Side-chain changes in a minibinder against a bacterial UPF0102 protein

A lone glutamate was the only acidic residue in the site studied on the bacterial UPF0102 protein E6J67_15185. It projected from a helix that, with neighbouring strands and loops, faced the first and third helices of a 70-residue minibinder. All structures and changes in binding described here were computed, not measured.

Target sequence: MTKARFGALGEEAAAGLLRAGGYRIVARNHRCRLGEVDIIAERGELLVFVEVRTRATSLFGSPEETVDPRKQRRVIAAARDYLAHRGGRGKAARFDVIAVVDGPQGPALTHFENAFDV

Starting binder: SEEEEEARRLFQALFILLHRYGRGEMTREEAIEAIAKVAKKYSPKIRRRGEEFARRGIAIIERERRRRRQ

Backbone model:
Amino acid sequence: MTKARFGALGEEAAAGLLRAGGYRIVARNHRCRLGEVDIIAERGELLVFVEVRTRATSLFGSPEETVDPRKQRRVIAAARDYLAHRGGRGKAARFDVIAVVDGPQGPALTHFENAFDV
Amino acid sequence: SEEEEEARRLFQALFILLHRYGRGEMTREEAIEAIAKVAKKYSPKIRRRGEEFARRGIAIIERERRRRRQ
Repeated sequence: MTKARFGALGEEAAAGLLRAGGYRIVARNHRCRLGEVDIIAERGELLVFVEVRTRATSLFGSPEETVDPRKQRRVIAAARDYLAHRGGRGKAARFDVIAVVDGPQGPALTHFENAFDV
Repeated sequence: SEEEEEARRLFQALFILLHRYGRGEMTREEAIEAIAKVAKKYSPKIRRRGEEFARRGIAIIERERRRRRQ
């Protein structure tokens, strides 16, 4: 039986990992009519939109770090909404995934930069 | 940087401990003690960041436990 994931704990851990990487968290759980994104972080002139997810088993399917196209569209929509209404215009945008994966020693966080493009 | 890598190692180790606490594998006191032992191995600046993360993690877990009881 798959052990339950701690969604809020995973998101907090992802925020911590980003801060450790020199990012500043500028928003969390940004939503608009067309989408949502878990974490928005910045580092210099880079603005990063981060989706936090449970790593899917992929023995026969998509790479575990890949976000499906429908979810990608929702994250992109949330990013566009943020840029239009909150700030960060003129910064380079990047879309990342931080995956929480069960392992033999417990859950692990893996940060996939540039996980998808617009 | 070496500092960023040190911080990442600590955060990863603390995340594992918090997850075990959230699953009921240790008491709150055991979790606090284990977190302190791990964080103690790191430089003061990194330790402070890790301990802050751990405090937030415990609060999250305890809030989720209270919510489930309702």

Each mutant was compared with the parent sequence, the best design at that point. Residues belong to the binder unless assigned to the target.

(1) In p.Ala7Trp + p.Phe15Leu, the original alanine had grazed target Ala20, and the phenylalanine had lain among target Leu9, Gly10, Val100, Pro107 and Leu109. Checked in silico, this mutant looked like a large downgrade. No reliable complex emerged. Tryptophan may have been too bulky for position 7, but the changes were not separated.

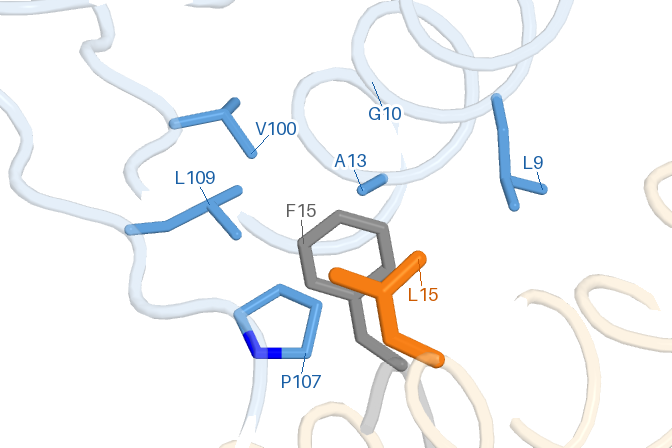
Close-up of p.Phe15Leu near target Leu9, Val100 and Pro107, with the old side chain gray, the new one orange and target residues blue. These views use one predicted model apiece and draw its polar contacts as dashes; the text goes by what most predictions agree on, which may be fewer bonds.

(2) The next mutant was p.Arg8His + p.Gln12Tyr + p.Phe15Leu + p.Phe53Asn. Arg8 had touched target Leu17, Gln12 had hydrogen-bonded to the backbone of target Pro107 and Leu109, Phe15 had sat as above, and Phe53 had covered target Glu12 and Ala13. Predicted binding dropped sharply. The binder could not be placed with confidence, leaving no contacts to explain the loss.

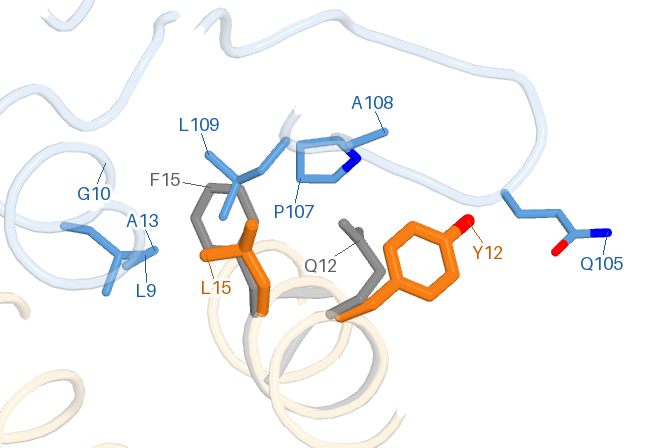
p.Phe15Leu and p.Gln12Tyr, laid onto the parent's pose, near target Leu9, Pro107 and Leu109.

(3) Before p.Glu4Gln + p.Arg49Val, Glu4 had met target Gly21 and formed a salt bridge with target Arg43, while Arg49 had no lasting contact. The predicted effect was a large boost in binding. Gln4 hydrogen-bonded to target His111 and the backbone of target Leu17, and Val49 rested against target Gly16. A compact nonpolar side chain plausibly suited this flat stretch of helix, though either change could have been responsible. This mutant became the parent sequence.

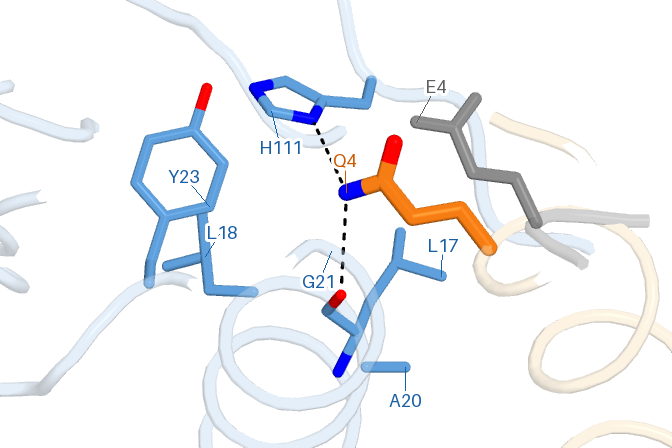
p.Glu4Gln near target Leu17, Gly21 and His111, with the old binder laid onto the new pose.

(4) In p.Phe11Met + p.Gln12Arg + p.Leu18Tyr + p.Glu64Asn, the old residues had engaged, respectively, target Ala13, Gly16 and Leu17; the target Gln105–Gly106 backbone; target Leu9; and target Arg5, through a salt bridge. In silico, the mutant appeared much weaker. Met11 lost target Leu17, Arg12 bonded to the target Pro107 backbone, Tyr18 stayed on target Leu9, and Asn64 only brushed target Arg5. Reduced nonpolar coverage at position 11 was one possible cause.

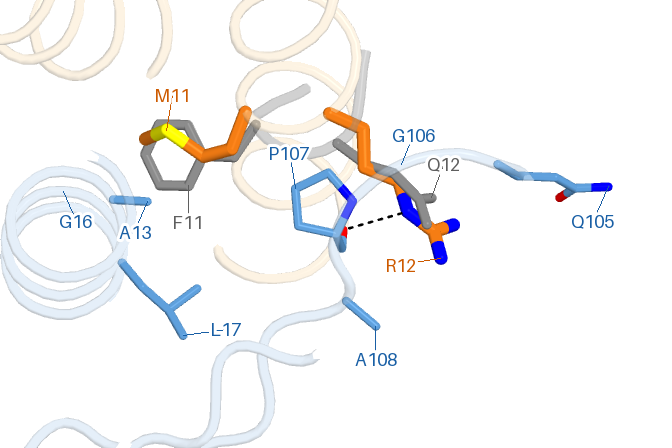
p.Gln12Arg and p.Phe11Met near target Ala13, Gly16, Leu17 and Pro107.

(5) The mutant p.Phe11Trp + p.Ile46Lys replaced the ring over target Ala13, Gly16 and Leu17 and an isoleucine that skimmed target Ala20. Modelled binding fell steeply. Trp11 additionally reached target Ala20 and Leu109 and hydrogen-bonded to the target Ala13 backbone, but Lys46 made no steady contact and Gln4 lost several. The larger ring may have displaced that end of the helix.

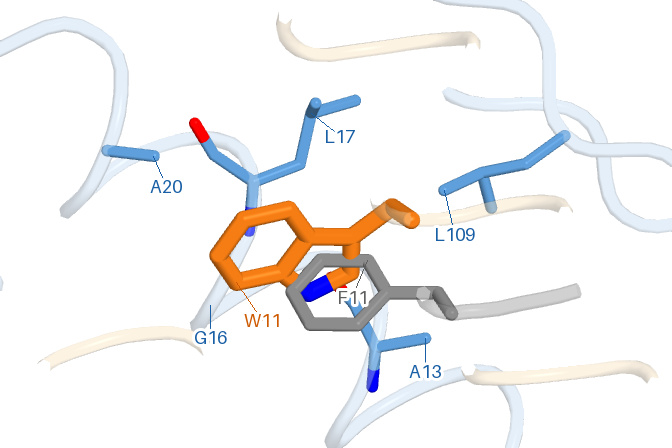
p.Phe11Trp near target Ala13, Gly16, Leu17, Ala20 and Leu109.

(6) With p.Phe53Gln + p.Glu64Asp, the residues exchanged had covered target Glu12 and Ala13 and paired with target Arg5, respectively. The changes greatly reduced predicted binding. Asp64 kept the salt bridge, whereas Gln53 only grazed the target helix. Loss of the broad aromatic face was therefore the likelier cause.

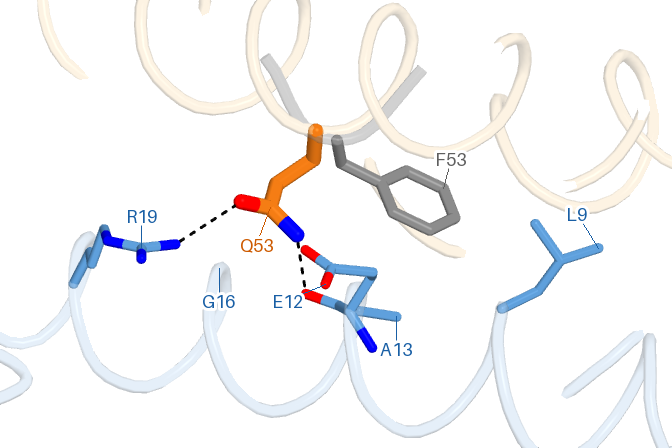
p.Phe53Gln near target Glu12, Ala13, Gly16 and Arg19.

(7) Before p.His19Ile + p.Arg56Gln, His19 had touched target Met1, and Arg56 had formed a salt bridge with target Glu12 while lying near the like-charged target Arg19. The computed result was an upgrade. Ile19 contacted both target Met1 and Pro107, and Gln56 stayed against target Glu12. Better nonpolar packing or relief from repulsion may have outweighed the lost salt bridge. Both changes entered the parent sequence.

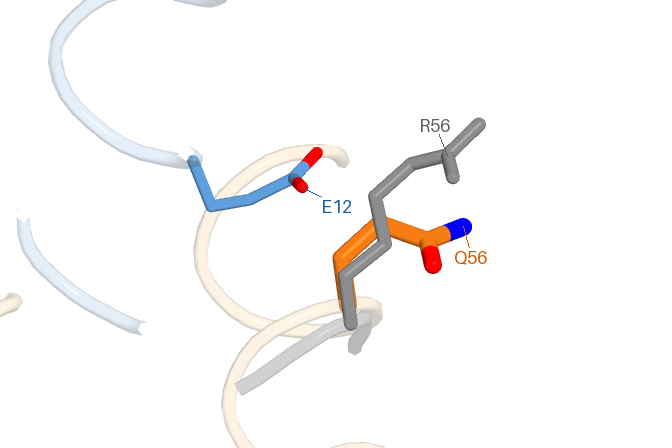
p.Arg56Gln beside target Glu12.

(8) In p.Gln12Glu + p.Glu64Asp, Gln12 had bonded to the backbone of target Gln105 and Gly106, and Glu64 to target Thr2 and Arg5. Predicted binding stayed about level. Binder Glu12 moved to target Ala108 and Leu109, hydrogen-bonding to the latter's backbone, while Asp64 retained only the salt bridge. One backbone anchor apparently substituted for another, and the parent was kept.

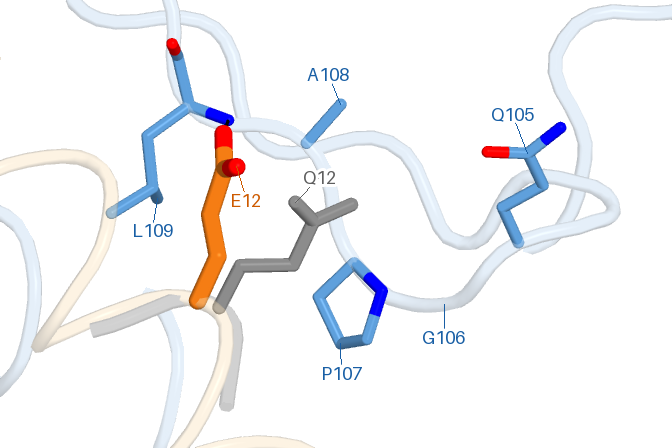
p.Gln12Glu near target Gln105 through Leu109.

(9) Next came p.Arg8Thr + p.Gln12Glu + p.Arg23Asp + p.Gln56Arg. Arg8 had brushed target Leu17 and Leu109, Gln12 had held the target Gln105–Gly106 backbone, Arg23 had grazed target Arg5, and Gln56 had touched target Glu12. Together the changes boosted modelled binding. Thr8 remained peripheral, binder Glu12 bonded to the target Leu109 backbone, Asp23 bonded to the target Met1 backbone, and Arg56 regained its salt bridge. An acid probably suited the target's positively charged amino-terminal region better than arginine, although no change was isolated. All four were carried forward.

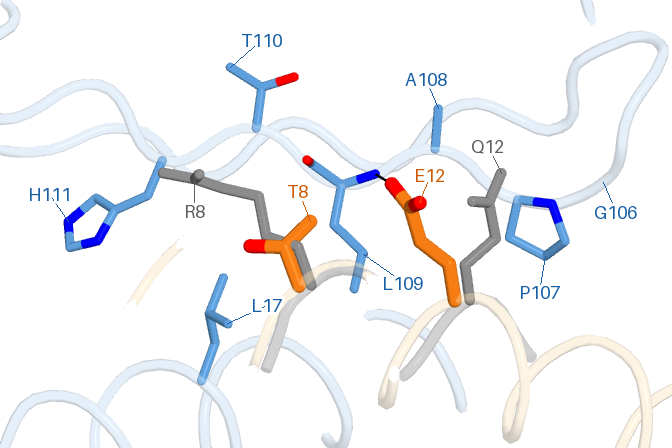
p.Gln12Glu and p.Arg8Thr near target Leu17, Ala108 and Leu109.

(10) The mutant p.Phe11Tyr + p.Glu12Leu + p.Gly22Ala + p.Asp23Arg altered the ring over target Ala13, Gly16 and Leu17, along with three residues that had hydrogen-bonded to target Leu109, Arg5 and Met1, respectively. It looked far poorer in silico. No dependable pose was found. Leucine could not supply the side-chain hydrogen bond at position 12, one of several possible costs.

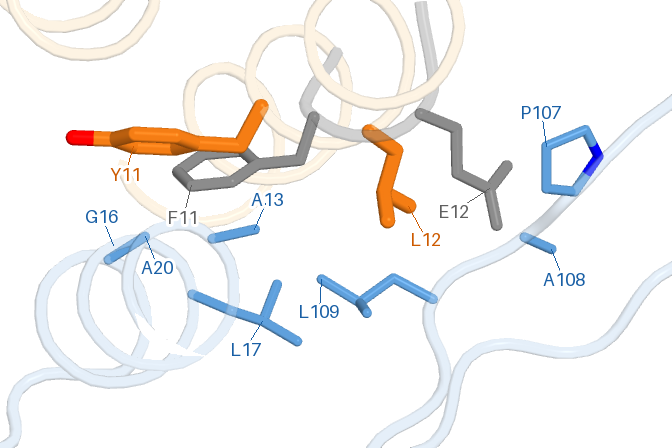
p.Phe11Tyr and p.Glu12Leu near target Ala13, Leu17 and Leu109.

(11) Before p.Thr8Glu + p.Glu12Tyr + p.Gly22Ala + p.Phe53Trp, Thr8 had skimmed target Leu17 and Leu109, binder Glu12 and the Gly22 backbone had bonded to target Leu109 and Arg5, and Phe53 had covered target Glu12 and Ala13. Expected binding dropped far below the parent's. Glu8 made firmer contact and Trp53 added a bond to the target Leu9 backbone, but Tyr12 and Ala22 lost their hydrogen bonds. Ile16 and Leu18 also lost contacts, suggesting that the added bulk unseated the first helix.

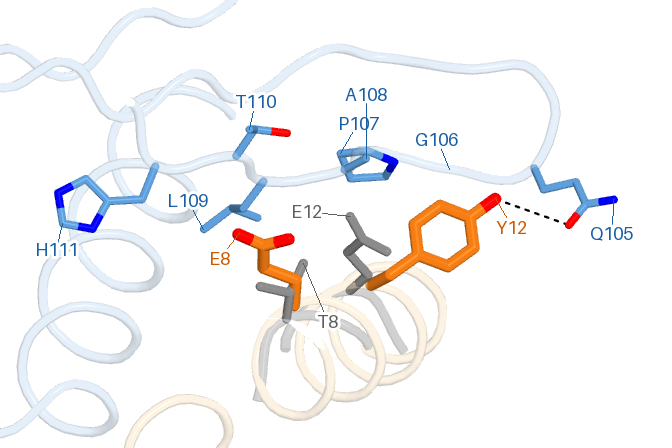
p.Glu12Tyr and p.Thr8Glu near target Gln105 through His111.

(12) In p.Ala7Trp + p.Thr8Val + p.Phe15Trp + p.Ile60Ser, the first two residues had lightly touched target Leu17. Phe15 had nestled among target Phe6, Leu9, Gly10, Ala13, Val100 and Pro107, and Ile60 against target Ala8, Leu9 and Glu12. The changes cut predicted binding substantially. The pose shifted: Trp7 took up target Gly16 and Leu17, which Phe11 lost, and Trp15 moved toward target Met1 and Asp102. Val8 and Ser60 made only glancing contact. The tryptophans were probably too large, though lost packing at position 60 may also have mattered.

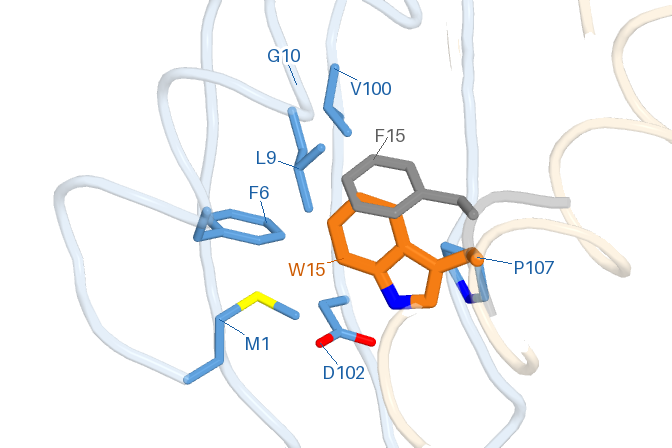
p.Phe15Trp near target Met1, Phe6, Leu9, Asp102 and Pro107.

(13) The pair p.Val49Arg + p.Glu64Gln replaced a contact with target Ala20 and a salt bridge with target Arg5. The computed outcome was essentially a tie. Arg49 lay against target Arg19 and Ala20, and Gln64 hydrogen-bonded to target Arg5. Neither the valine nor the negative charge appeared essential, and the parent was retained.

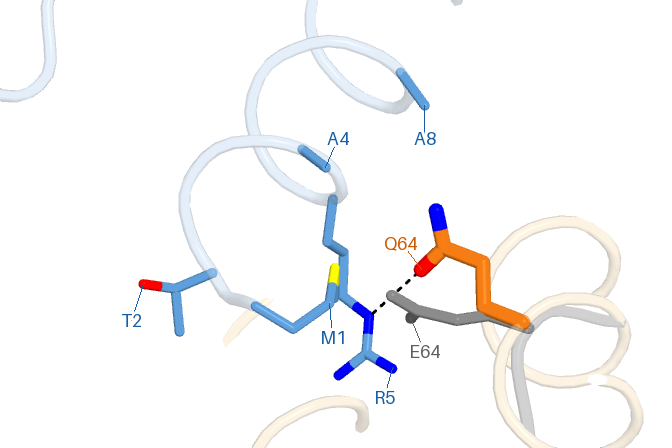
p.Glu64Gln near target Thr2, Arg5 and Ala8.

(14) Before p.Glu12Gln + p.Phe15Leu, binder Glu12 had bonded to the target Leu109 backbone, and Phe15 had filled the hollow between target Leu9, Val100 and Pro107. Modelled binding held roughly steady. Gln12 preserved the bond, implying that charge was dispensable there. Leu15 lost target Phe6, Gly10 and Val100 but gained target Leu109, while Ile19 picked up target Phe6. This tolerance cast suspicion on the changes that accompanied Leu15 in mutants 1 and 2. The parent was unchanged.

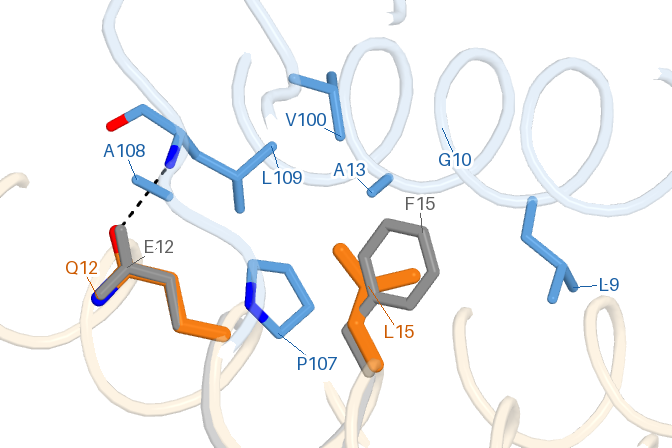
p.Phe15Leu and p.Glu12Gln near target Leu9, Val100, Pro107 and Leu109.

(15) In p.Leu18Phe + p.Arg56Tyr, Leu18 had rested on target Leu9, and Arg56 had paired with target Glu12. The predicted effect was a large reduction in binding. Both rings kept those neighbours, but the salt bridge disappeared and Ile16 left target Gly106 and Pro107. Since glutamine had served without that bridge in mutant 7, aromatic bulk was the more plausible cause.

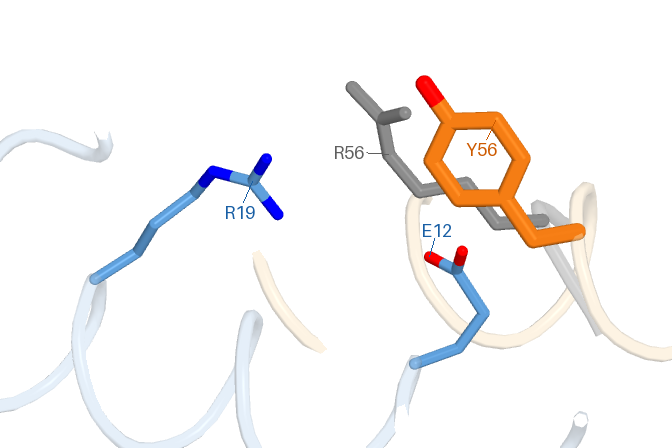
p.Arg56Tyr near target Glu12 and Arg19.

(16) The mutant p.Glu12Asp + p.Arg56Asp altered the residues bonded to the target Leu109 backbone and to target Glu12. In silico, it looked like a downgrade. The shorter Asp12 kept its hydrogen bond but lost packing against target Leu109, and Asp56 placed a negative charge beside target Glu12. Repulsion probably contributed.

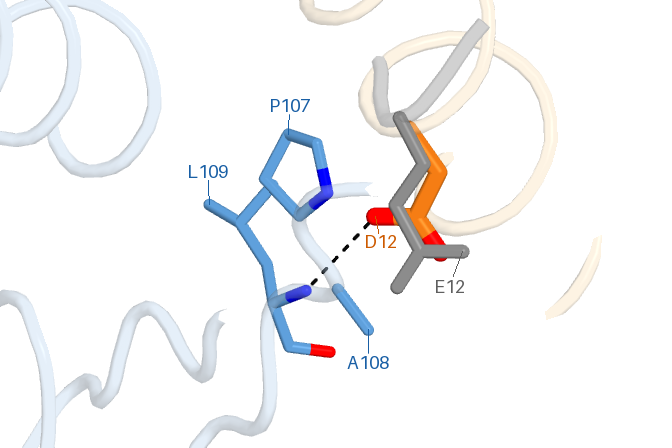
p.Glu12Asp near target Pro107, Ala108 and Leu109.

The best design overall was mutant 9, which carried p.Glu4Gln + p.Arg8Thr + p.Gln12Glu + p.His19Ile + p.Arg23Asp + p.Arg49Val relative to the start. Its interface was modelled with confidence, and its predicted binding was far better than the starting binder's.

Final binder: SEEQEEATRLFEALFILLIRYGDGEMTREEAIEAIAKVAKKYSPKIRRVGEEFARRGIAIIERERRRRRQ

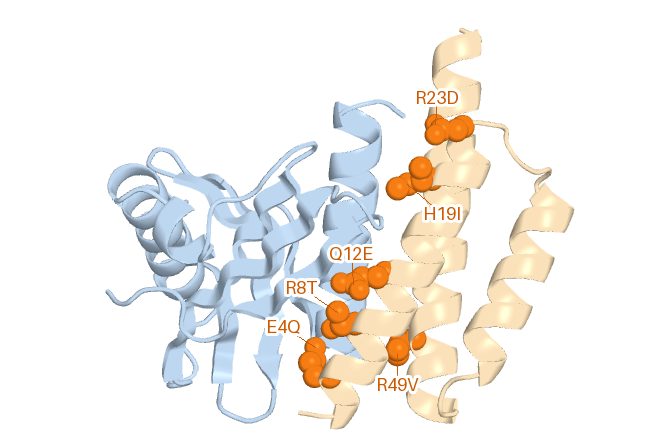
The whole final complex, with the target pale blue, the binder pale orange and side chains differing from the start as orange spheres.

The predictions favored a close-fitting nonpolar core: Phe11 and Phe53 over the small residues of the target helix, phenylalanine or leucine at position 15 between target Leu9 and Pro107, Leu18 and Ile60 against target Leu9, and Ile16 and Ile19 against target Pro107. Around it, they favored glutamate or glutamine at position 12 to bond to the target Leu109 backbone, Gly22 and Asp23 by the target's amino terminus, arginine or glutamine at position 56 facing target Glu12, and an acid or glutamine at position 64 facing target Arg5. Gln4 and Val49 accompanied the largest predicted gain, although Gln4 was not a steady contact in the final model.

Because every mutant combined changes, these preferences remained inferences. The predictions argued against tryptophan at positions 7, 11, 15 and 53, aromatic rings at positions 12, 18 and 56, polar replacements for Phe53 or Ile60, and an acid opposite target Glu12.